Side-chain replacements in a minibinder against a DUF732 protein

The target was a DUF732 domain-containing protein from Microbacterium sp. Leaf159, possibly a single domain of it. Its site combined hydrophobic helix surfaces with neighbouring strands and loops, and the binder was a helical protein of 94 residues. All structures and binding effects described here were computed, not measured.

Target sequence: MVVGCSGSEQPPPLDVDSLVESTSEYQKPLLEDGVVSADEYEQSLLAYRTCVEDAGATPSEIYEAGNGEKAFDYQVFAVDDEDLERINALAEECLPEYFQDVGKVWAYQQLLSPEELQDLRPDVAECLRGVGIDVDDDFTLDDLAARVGELEDQSVIQPCVQKYPGFFAVAPDPNRTDDDSNESDDG

Starting binder sequence: MSNLEFIKKMYRVISEYYDDEKAKKIIIKYMEKILKKLKDKNDKKLVQEFIRHVRQGTLNKEFQKLYYAFRLLQLYKKGQKEEFEELFEEILNQ

Co-folded model of the target and the binder:
């Protein structure tokens, strides 16, 4: 199956040494030891958000974006097309300056190992079967794609995706958490 | 196109932006065209979320990529067929 790249359920290894050499002066000390701490990640994300705000855009509050990652959105309110283009260009430069490489390393650090993914796979398969997606305990990307492709409604997978967010790398649905301090921000 | 064919093509498209800034820009271009046409709030949120991930390079997990292919398939079925087919032509035939 073309989608599966069958023997490679993992992304290519990240060459952190190359990133340290090519990244911005701001990000270089955050990446030098090849590991991004949670404090360094938040520092970098906040610097990105501040840069976007200084560019003239209006950033949202930072929110959980899944798998231990965080994000914000931003809007540009400009009176004409020239200001809109200038502000967007400045905001876009903020990403490679303050966050892009730190964020990439952090995302890789959140990946489950091949052993962790293999250990979860039978449990994920059992959940999928419970919602009508008939896969074996050792299902592949190709197996899942084929079975979901047979469905009228692909959203039946959602309960399992929310139950195993590390496997699928999605944000928890507030309706599925035990944390009573959560309020749904999207309904 | 069949559901499975869409899923395979979309997964390949999502996998291409890892290695190619040109591919990233093409994906964002077509997703922005789709976003302008969408009326449903949840469909808009999905596309905005996907664009952010592409910009930031944060769709790194294989089953995550596949999951987004499933979600975007629903937009294809709701009538965004031409935009997705043009995306596939531009990315997968380069």
């Amino acid at each position: 199956m073309v989608v599966g790249c069958s023997g490679s359920e993992q992304p290519p290894p990240l060459d952190v040494d190359s990133l340290v050499e090519s990244t911005s002066e701001y990000q270089k000390p955050l990446l030098e030891d090849g590991v991004v701490s949670a404090d360094e990640y938040e520092q970098s994300l906040l610097a990105y958000r501040t840069c976007v705000e200084d560019a003239g855009a209006t950033p949202s509050e930072i929110y959980e974006a899944g798998n231990g990652e965080k994000a914000f959105d931003y809007q540009v309110f400009a009176v004409d097309d020239e200001d809109l283009e200038r502000i967007n260009a400045l905001a876009e430069e903020c990403l490679p300056e303050y966050f892009q490489d730190v964020g990439k390393v952090w995302a890789y650090q959140q990946l489950l190992s091949p052993e962790e993914l293999q250990d979860l796979r039978p449990d994920v398969a059992e959940c999928l079967r419970g919602v009508g997606i008939d896969v074996d305990d050792d299902f592949t990307l190709d197996d899942l794609a084929a079975r979901v492709g047979e469905l009228e409604d692909q959203s039946v997978i959602q309960p399992c995706v929310q139950k195993y967010p590390g496997f699928f790398a999605v944000a928890p649905d507030p309706n599925r958490t035990d944390d009573d301090s959560n309020e749904s921000d999207d309904g | 196109m069949s559901n499975l064919e869409f899923i395979k093509k979309m997964y390949r498209v999502i996998s291409e932006y890892y290695d190619d800034e040109k591919a990233k820009k093409i994906i964002i271009k077509y997703m922005e065209k789709i976003l302008k046409k969408l009326k449903d709030k949840n469909d808009k949120k999905l596309v905005q979320e996907f664009i952010r991930h592409v910009r930031q390079g944060t769709l790194n997990k294989e089953f995550q990529k596949l999951y987004y292919a499933f979600r975007l398939l629903q937009l294809y079925k709701k009538g965004q067929k031409e935009e997705f087919e043009e995306l596939f032509e531009e990315i997968l035939n380069q």

Initially, the binder's fourth helix laid Phe63, Leu66, Tyr67 and Phe70 against a target surface including Leu141, Leu144, Val161 and Phe167. Its first and third helices added flanking contacts. Each variant carried two binder replacements and was compared with the baseline, the best design up to that point.

Ile27 to Leu and Arg52 to Phe gave higher predicted affinity. Arg52 in the third helix had touched the target's Ala71, whereas Phe52 also reached Tyr48, Lys70, Phe72 and Phe99. An aromatic ring plausibly suited these largely nonpolar neighbours better than a charge. Position 27 stayed off the interface, although an indirect contribution could not be excluded. This variant became the baseline.

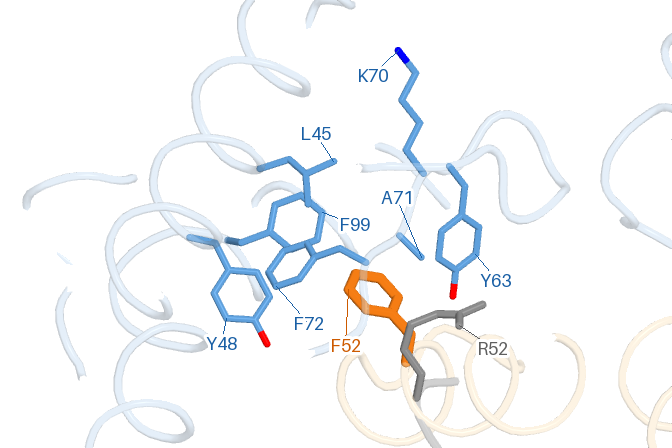
Arg52 to Phe near target Tyr48, Ala71, Phe72 and Phe99, with the old side chain gray, the new one orange and target residues blue. The close-ups each come from a single predicted structure, whose polar contacts are dashed; a bond that most other predictions lack is treated as absent in the text.

With His53 to Tyr and Lys77 to Trp, the variant scored far below the baseline. Tyr53 kept the hydrogen bond to the target's Ala65 backbone but lost the close fit against that residue. Trp77, in the fourth helix, gave up lysine's bonds to target Glu152 and Gln154. Poorly accommodated bulk at either position may have been responsible. Neither replacement was kept.

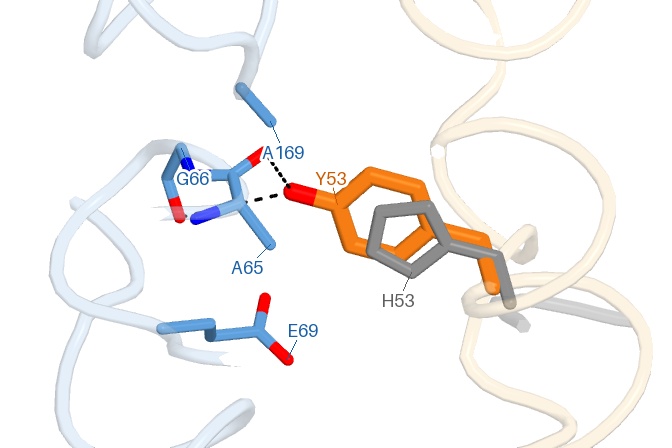
His53 to Tyr beside target Ala65, Gly66 and Glu69.

The predicted effect of Asn3 to Asp with Tyr67 to Phe was strongly negative. In the first helix, Asp3 exchanged hydrogen bonds to the target's Gly149 and Leu151 backbone for one to Gln154. Phe67 preserved the ring contacts but had no hydroxyl to bond with target Gln158. Both replacements removed hydrogen-bond donors, so either could have mattered, and the baseline stood.

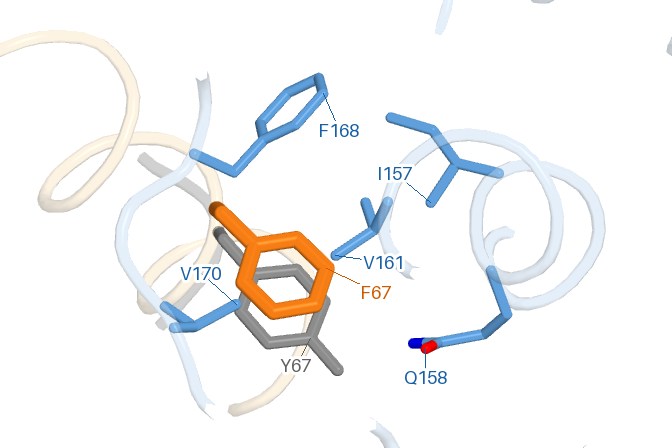
Tyr67 to Phe among target Gln158, Val161 and Val170.

Gln48 to Asn and Gln56 to Leu made predicted affinity much lower. These third-helix glutamines had hydrogen-bonded to the target's Asp73 and Gln100 backbone, respectively. Asparagine is shorter and leucine's side chain cannot form such bonds, but the variant could not be placed reliably on the target, leaving the cause uncertain. It was discarded.

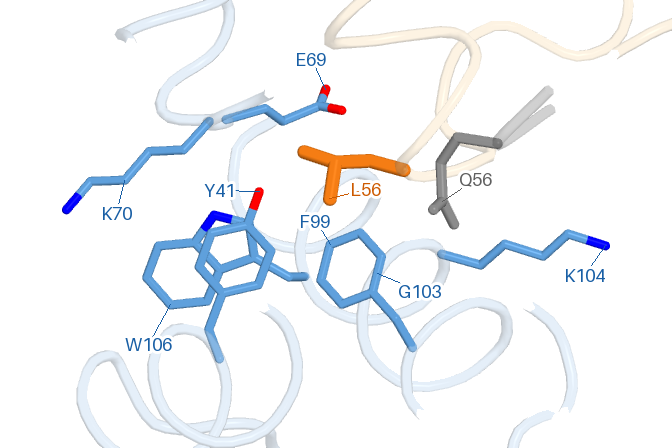
Gln56 to Leu near target Phe99, Gly103 and Lys104, with the variant laid onto the earlier design's pose.

Lys61 to Asn with Glu62 to Pro scored above the baseline. Loop residue 61 traded a salt bridge with target Glu69 for a hydrogen bond to the Phe167 backbone. Pro62 retained the contact with target Leu141 and added Glu9 and Leu117. Proline often suits the start of a helix, so it may have steadied the fourth helix while removing a charge from a hydrophobic patch. The two contributions could not be separated, and both were carried into the new baseline.

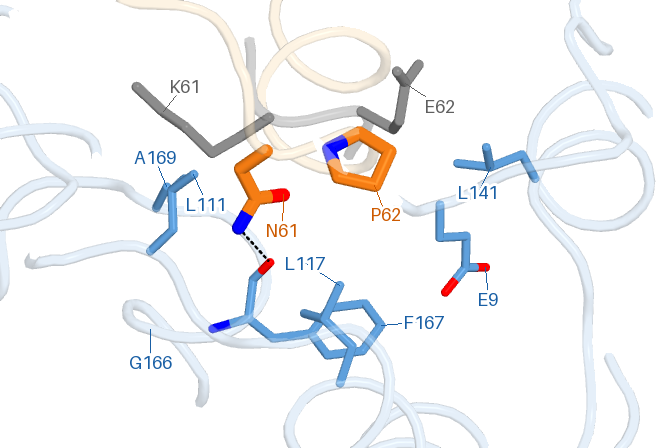
Lys61 to Asn and Glu62 to Pro near target Leu117, Leu141, Phe167 and Ala169.

Predicted affinity was lower for Glu49 to Pro with Gln64 to Glu. Pro49 still touched the target's Tyr63 and Ala65, though proline can strain a helix. Glu64 lost the hydrogen bond to the target's Ala169 backbone, consistent with a carboxylate being unable to donate as an amide does. The pair was dropped.

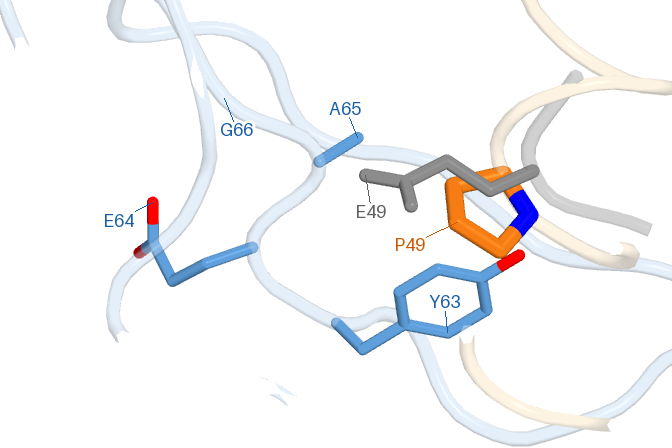
Glu49 to Pro beside target Tyr63 and Ala65.

Lys9 to Leu and Lys77 to Asp had an essentially neutral predicted effect. Position 9 made no lasting target contact in either form. Asp77 lost the bonds to target Glu152 and Gln154 and only grazed the latter. Those bonds therefore looked dispensable, and their loss alone probably did not explain the earlier Trp77 variant. The baseline was retained.

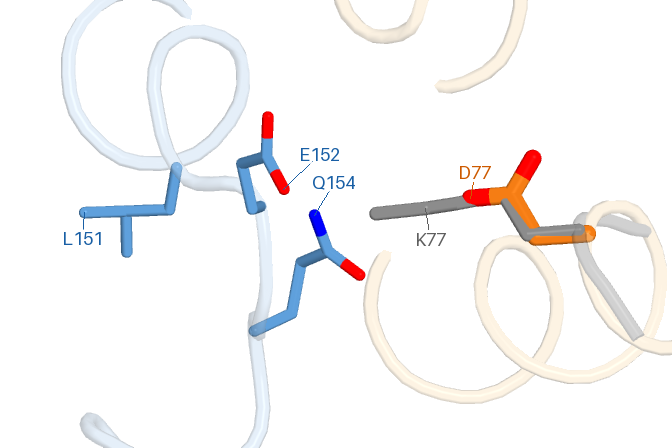
Lys77 to Asp near target Glu152 and Gln154.

Gln48 to Leu with Phe52 to Tyr scored level with the baseline. Gln48 no longer hydrogen-bonded to target Asp73 in this baseline, and leucine maintained the remaining contact. Tyr52 exchanged the target's Tyr48, Phe72 and Phe99 for Ala65 and a hydrogen bond to Glu69, perhaps an even trade. Neither was adopted.

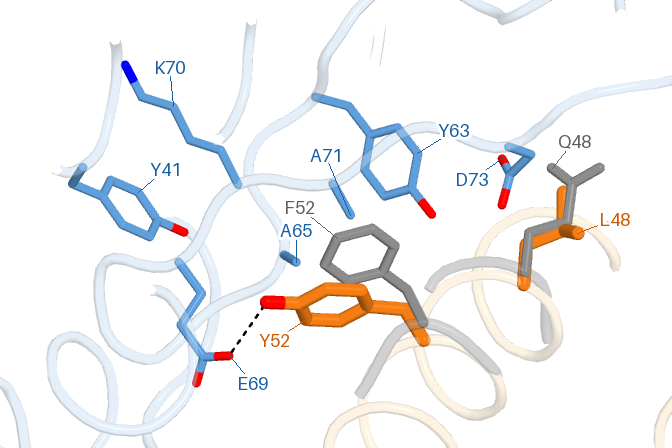
Phe52 to Tyr and Gln48 to Leu near target Ala65, Glu69, Ala71 and Asp73.

For Phe52 to His with Gln64 to Tyr, the predicted effect was negative. His52 bonded to target Glu69 much as tyrosine had, but with a smaller, more polar ring. Tyr64 spread across target Asn67, Phe168 and Ala169 while losing the backbone hydrogen bond. Broader contact may not have repaid that loss, though histidine could also have contributed. The baseline stayed.

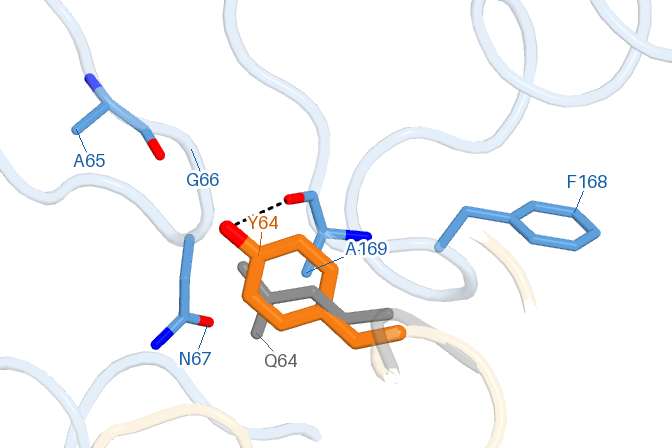
Gln64 to Tyr beside target Asn67, Phe168 and Ala169.

Lys8 to Phe and Thr58 to Arg scored well below the baseline. Lys8 had merely brushed the target's N-terminus, while Phe8 lay against Val3, Gly4, Cys5 and Ala145. In the binder's loop, Arg58 replaced threonine's hydrogen bond to target Glu69 with a salt bridge. These apparent gains did not explain the outcome, although binder Glu49, Arg55 and Pro62 lost contacts. The variant was rejected.

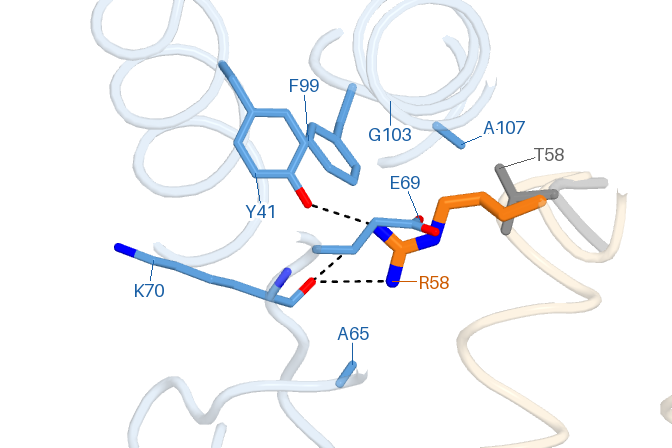
Thr58 to Arg near target Glu69, Gly103 and Ala107.

Lys8 to Arg with Arg55 to Leu gave far lower predicted affinity. Arg8 rested against target Met1 and Val2, and Leu55 lacked the backbone hydrogen bond that Arg55 had made with target Gln100. The binder shifted, and its Phe52, His53 and Tyr67 each lost contact with a partner. This wider disturbance may have mattered more than the single bond. Both replacements were set aside.

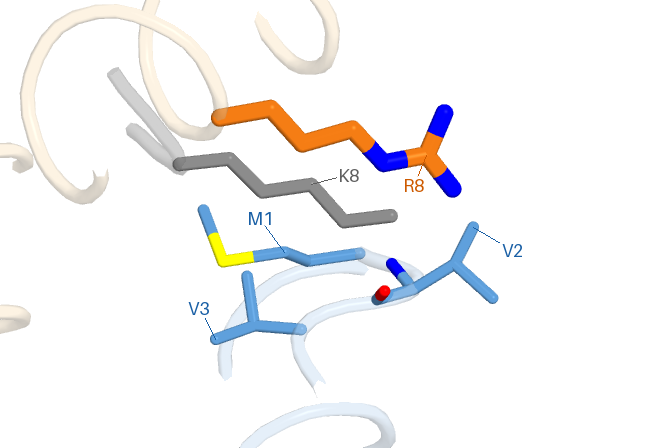
Lys8 to Arg beside target Met1, Val2 and Val3.

Predicted affinity was about unchanged by Phe52 to Tyr with Gln94 to Met. Tyr52 again left the target's aromatic residues for Ala65 and Glu69, and terminal position 94 stayed clear of the target. This repeat supported tyrosine as a tolerated alternative, but the baseline kept phenylalanine and glutamine.

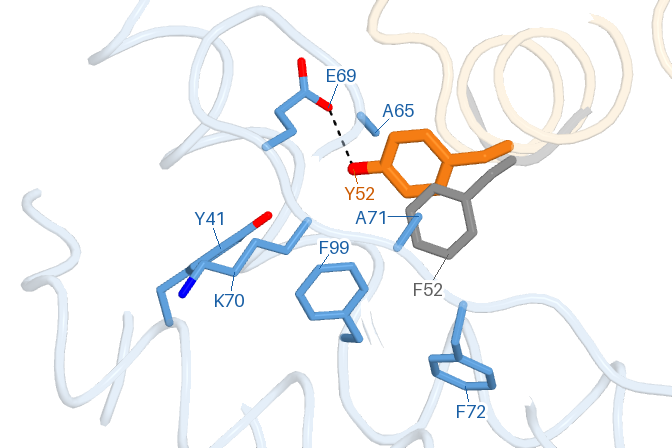
Phe52 to Tyr among target Glu69, Ala71, Phe72 and Phe99.

Tyr11 to Glu and Gln64 to Ile had a large negative predicted effect. Glu11 lost the first helix's ring contact with target Val3. Ile64 still touched target Ala169 but could not hydrogen-bond through its side chain, and binder Asn61 also lost its bond to Phe167. Weaker attachment to this target loop was one possible cause. The baseline remained.

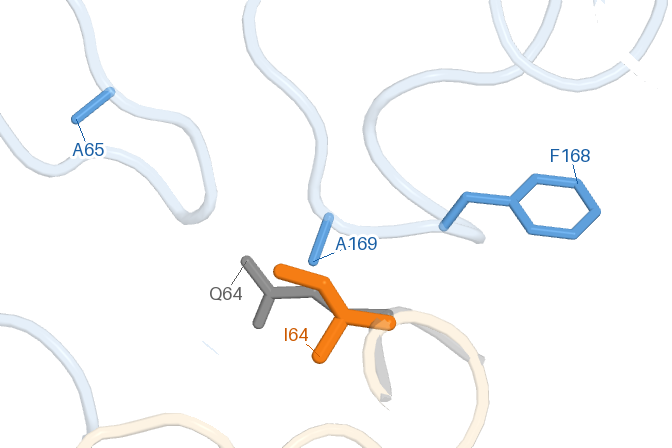
Gln64 to Ile beside target Phe168 and Ala169.

The variant carrying Lys8 to Trp and Asp19 to Tyr scored far below the baseline. Lys8 had made only glancing target contact, and loop residue Asp19 none that persisted. No dependable binding arrangement emerged, so contacts could not account for the result. The pair was not kept.

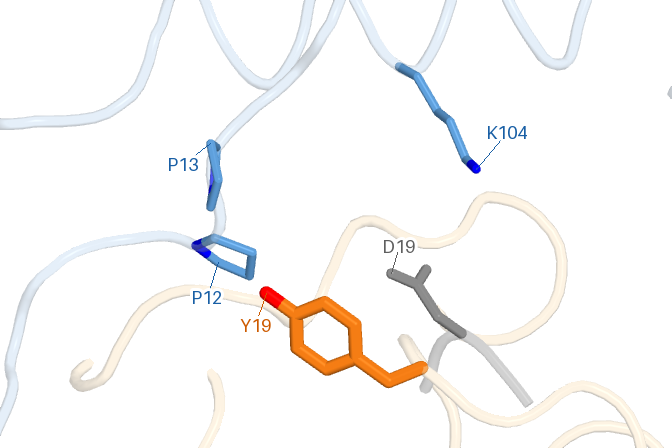
Asp19 to Tyr near target Pro12, Pro13 and Lys104, with the variant laid onto the earlier design's pose.

Lys9 to Asp with Tyr67 to Arg left predicted affinity roughly where it was. Position 9 again stayed away from the target. Arg67 lost the bond to target Gln158 but still lay against Val161 and Val170, and it bonded to the Phe168 and Ala169 backbone. Unlike phenylalanine, arginine could offer substitute hydrogen bonds, which may explain its tolerance. The baseline was unchanged.

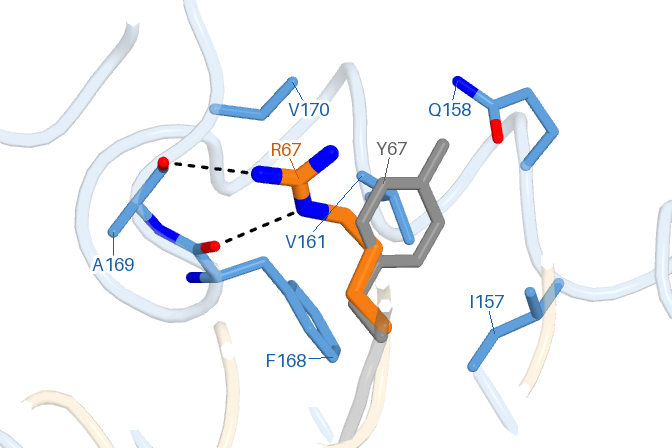
Tyr67 to Arg among target Gln158, Val161, Phe168, Ala169 and Val170.

The best design overall combined Ile27 to Leu, Arg52 to Phe, Lys61 to Asn and Glu62 to Pro. Its predicted affinity was far higher than the starting binder's, and its interface was modelled with confidence.

Final binder sequence: MSNLEFIKKMYRVISEYYDDEKAKKILIKYMEKILKKLKDKNDKKLVQEFIFHVRQGTLNNPFQKLYYAFRLLQLYKKGQKEEFEELFEEILNQ

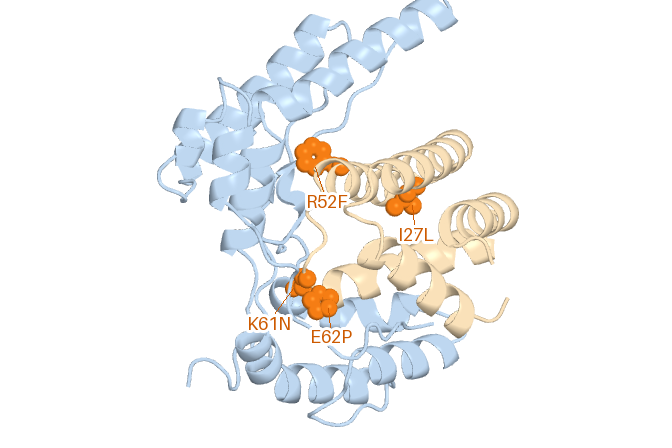
The final complex, with the target pale blue, the binder pale orange and side chains differing from the start as orange spheres.

The predictions favored a hydrophobic centre edged by hydrogen bonds. Binder Phe63, Leu66 and Phe70 covered the target surface around Leu141, Leu144, Val148 and Phe167, although they were never varied. Phenylalanine or tyrosine suited binder position 52 beside target Ala71, and Asn61 with Pro62 suited the entry to the fourth helix. Position 67 appeared to need a long or aromatic side chain able to donate hydrogen bonds, and position 64 a glutamine to reach the target's Ala169 backbone.

Binder positions 9 and 94 looked permissive, as did leucine at 48 and aspartate at 77. The predictions argued against larger side chains at 8 and for caution in replacing Asn3, Tyr11, Glu49, His53, Arg55, Gln56 or Thr58, though each warning rested on paired replacements. Added bulk or a new salt bridge did not guarantee higher predicted affinity, and the favored designs preserved the bonds to the target's backbone around the hydrophobic centre.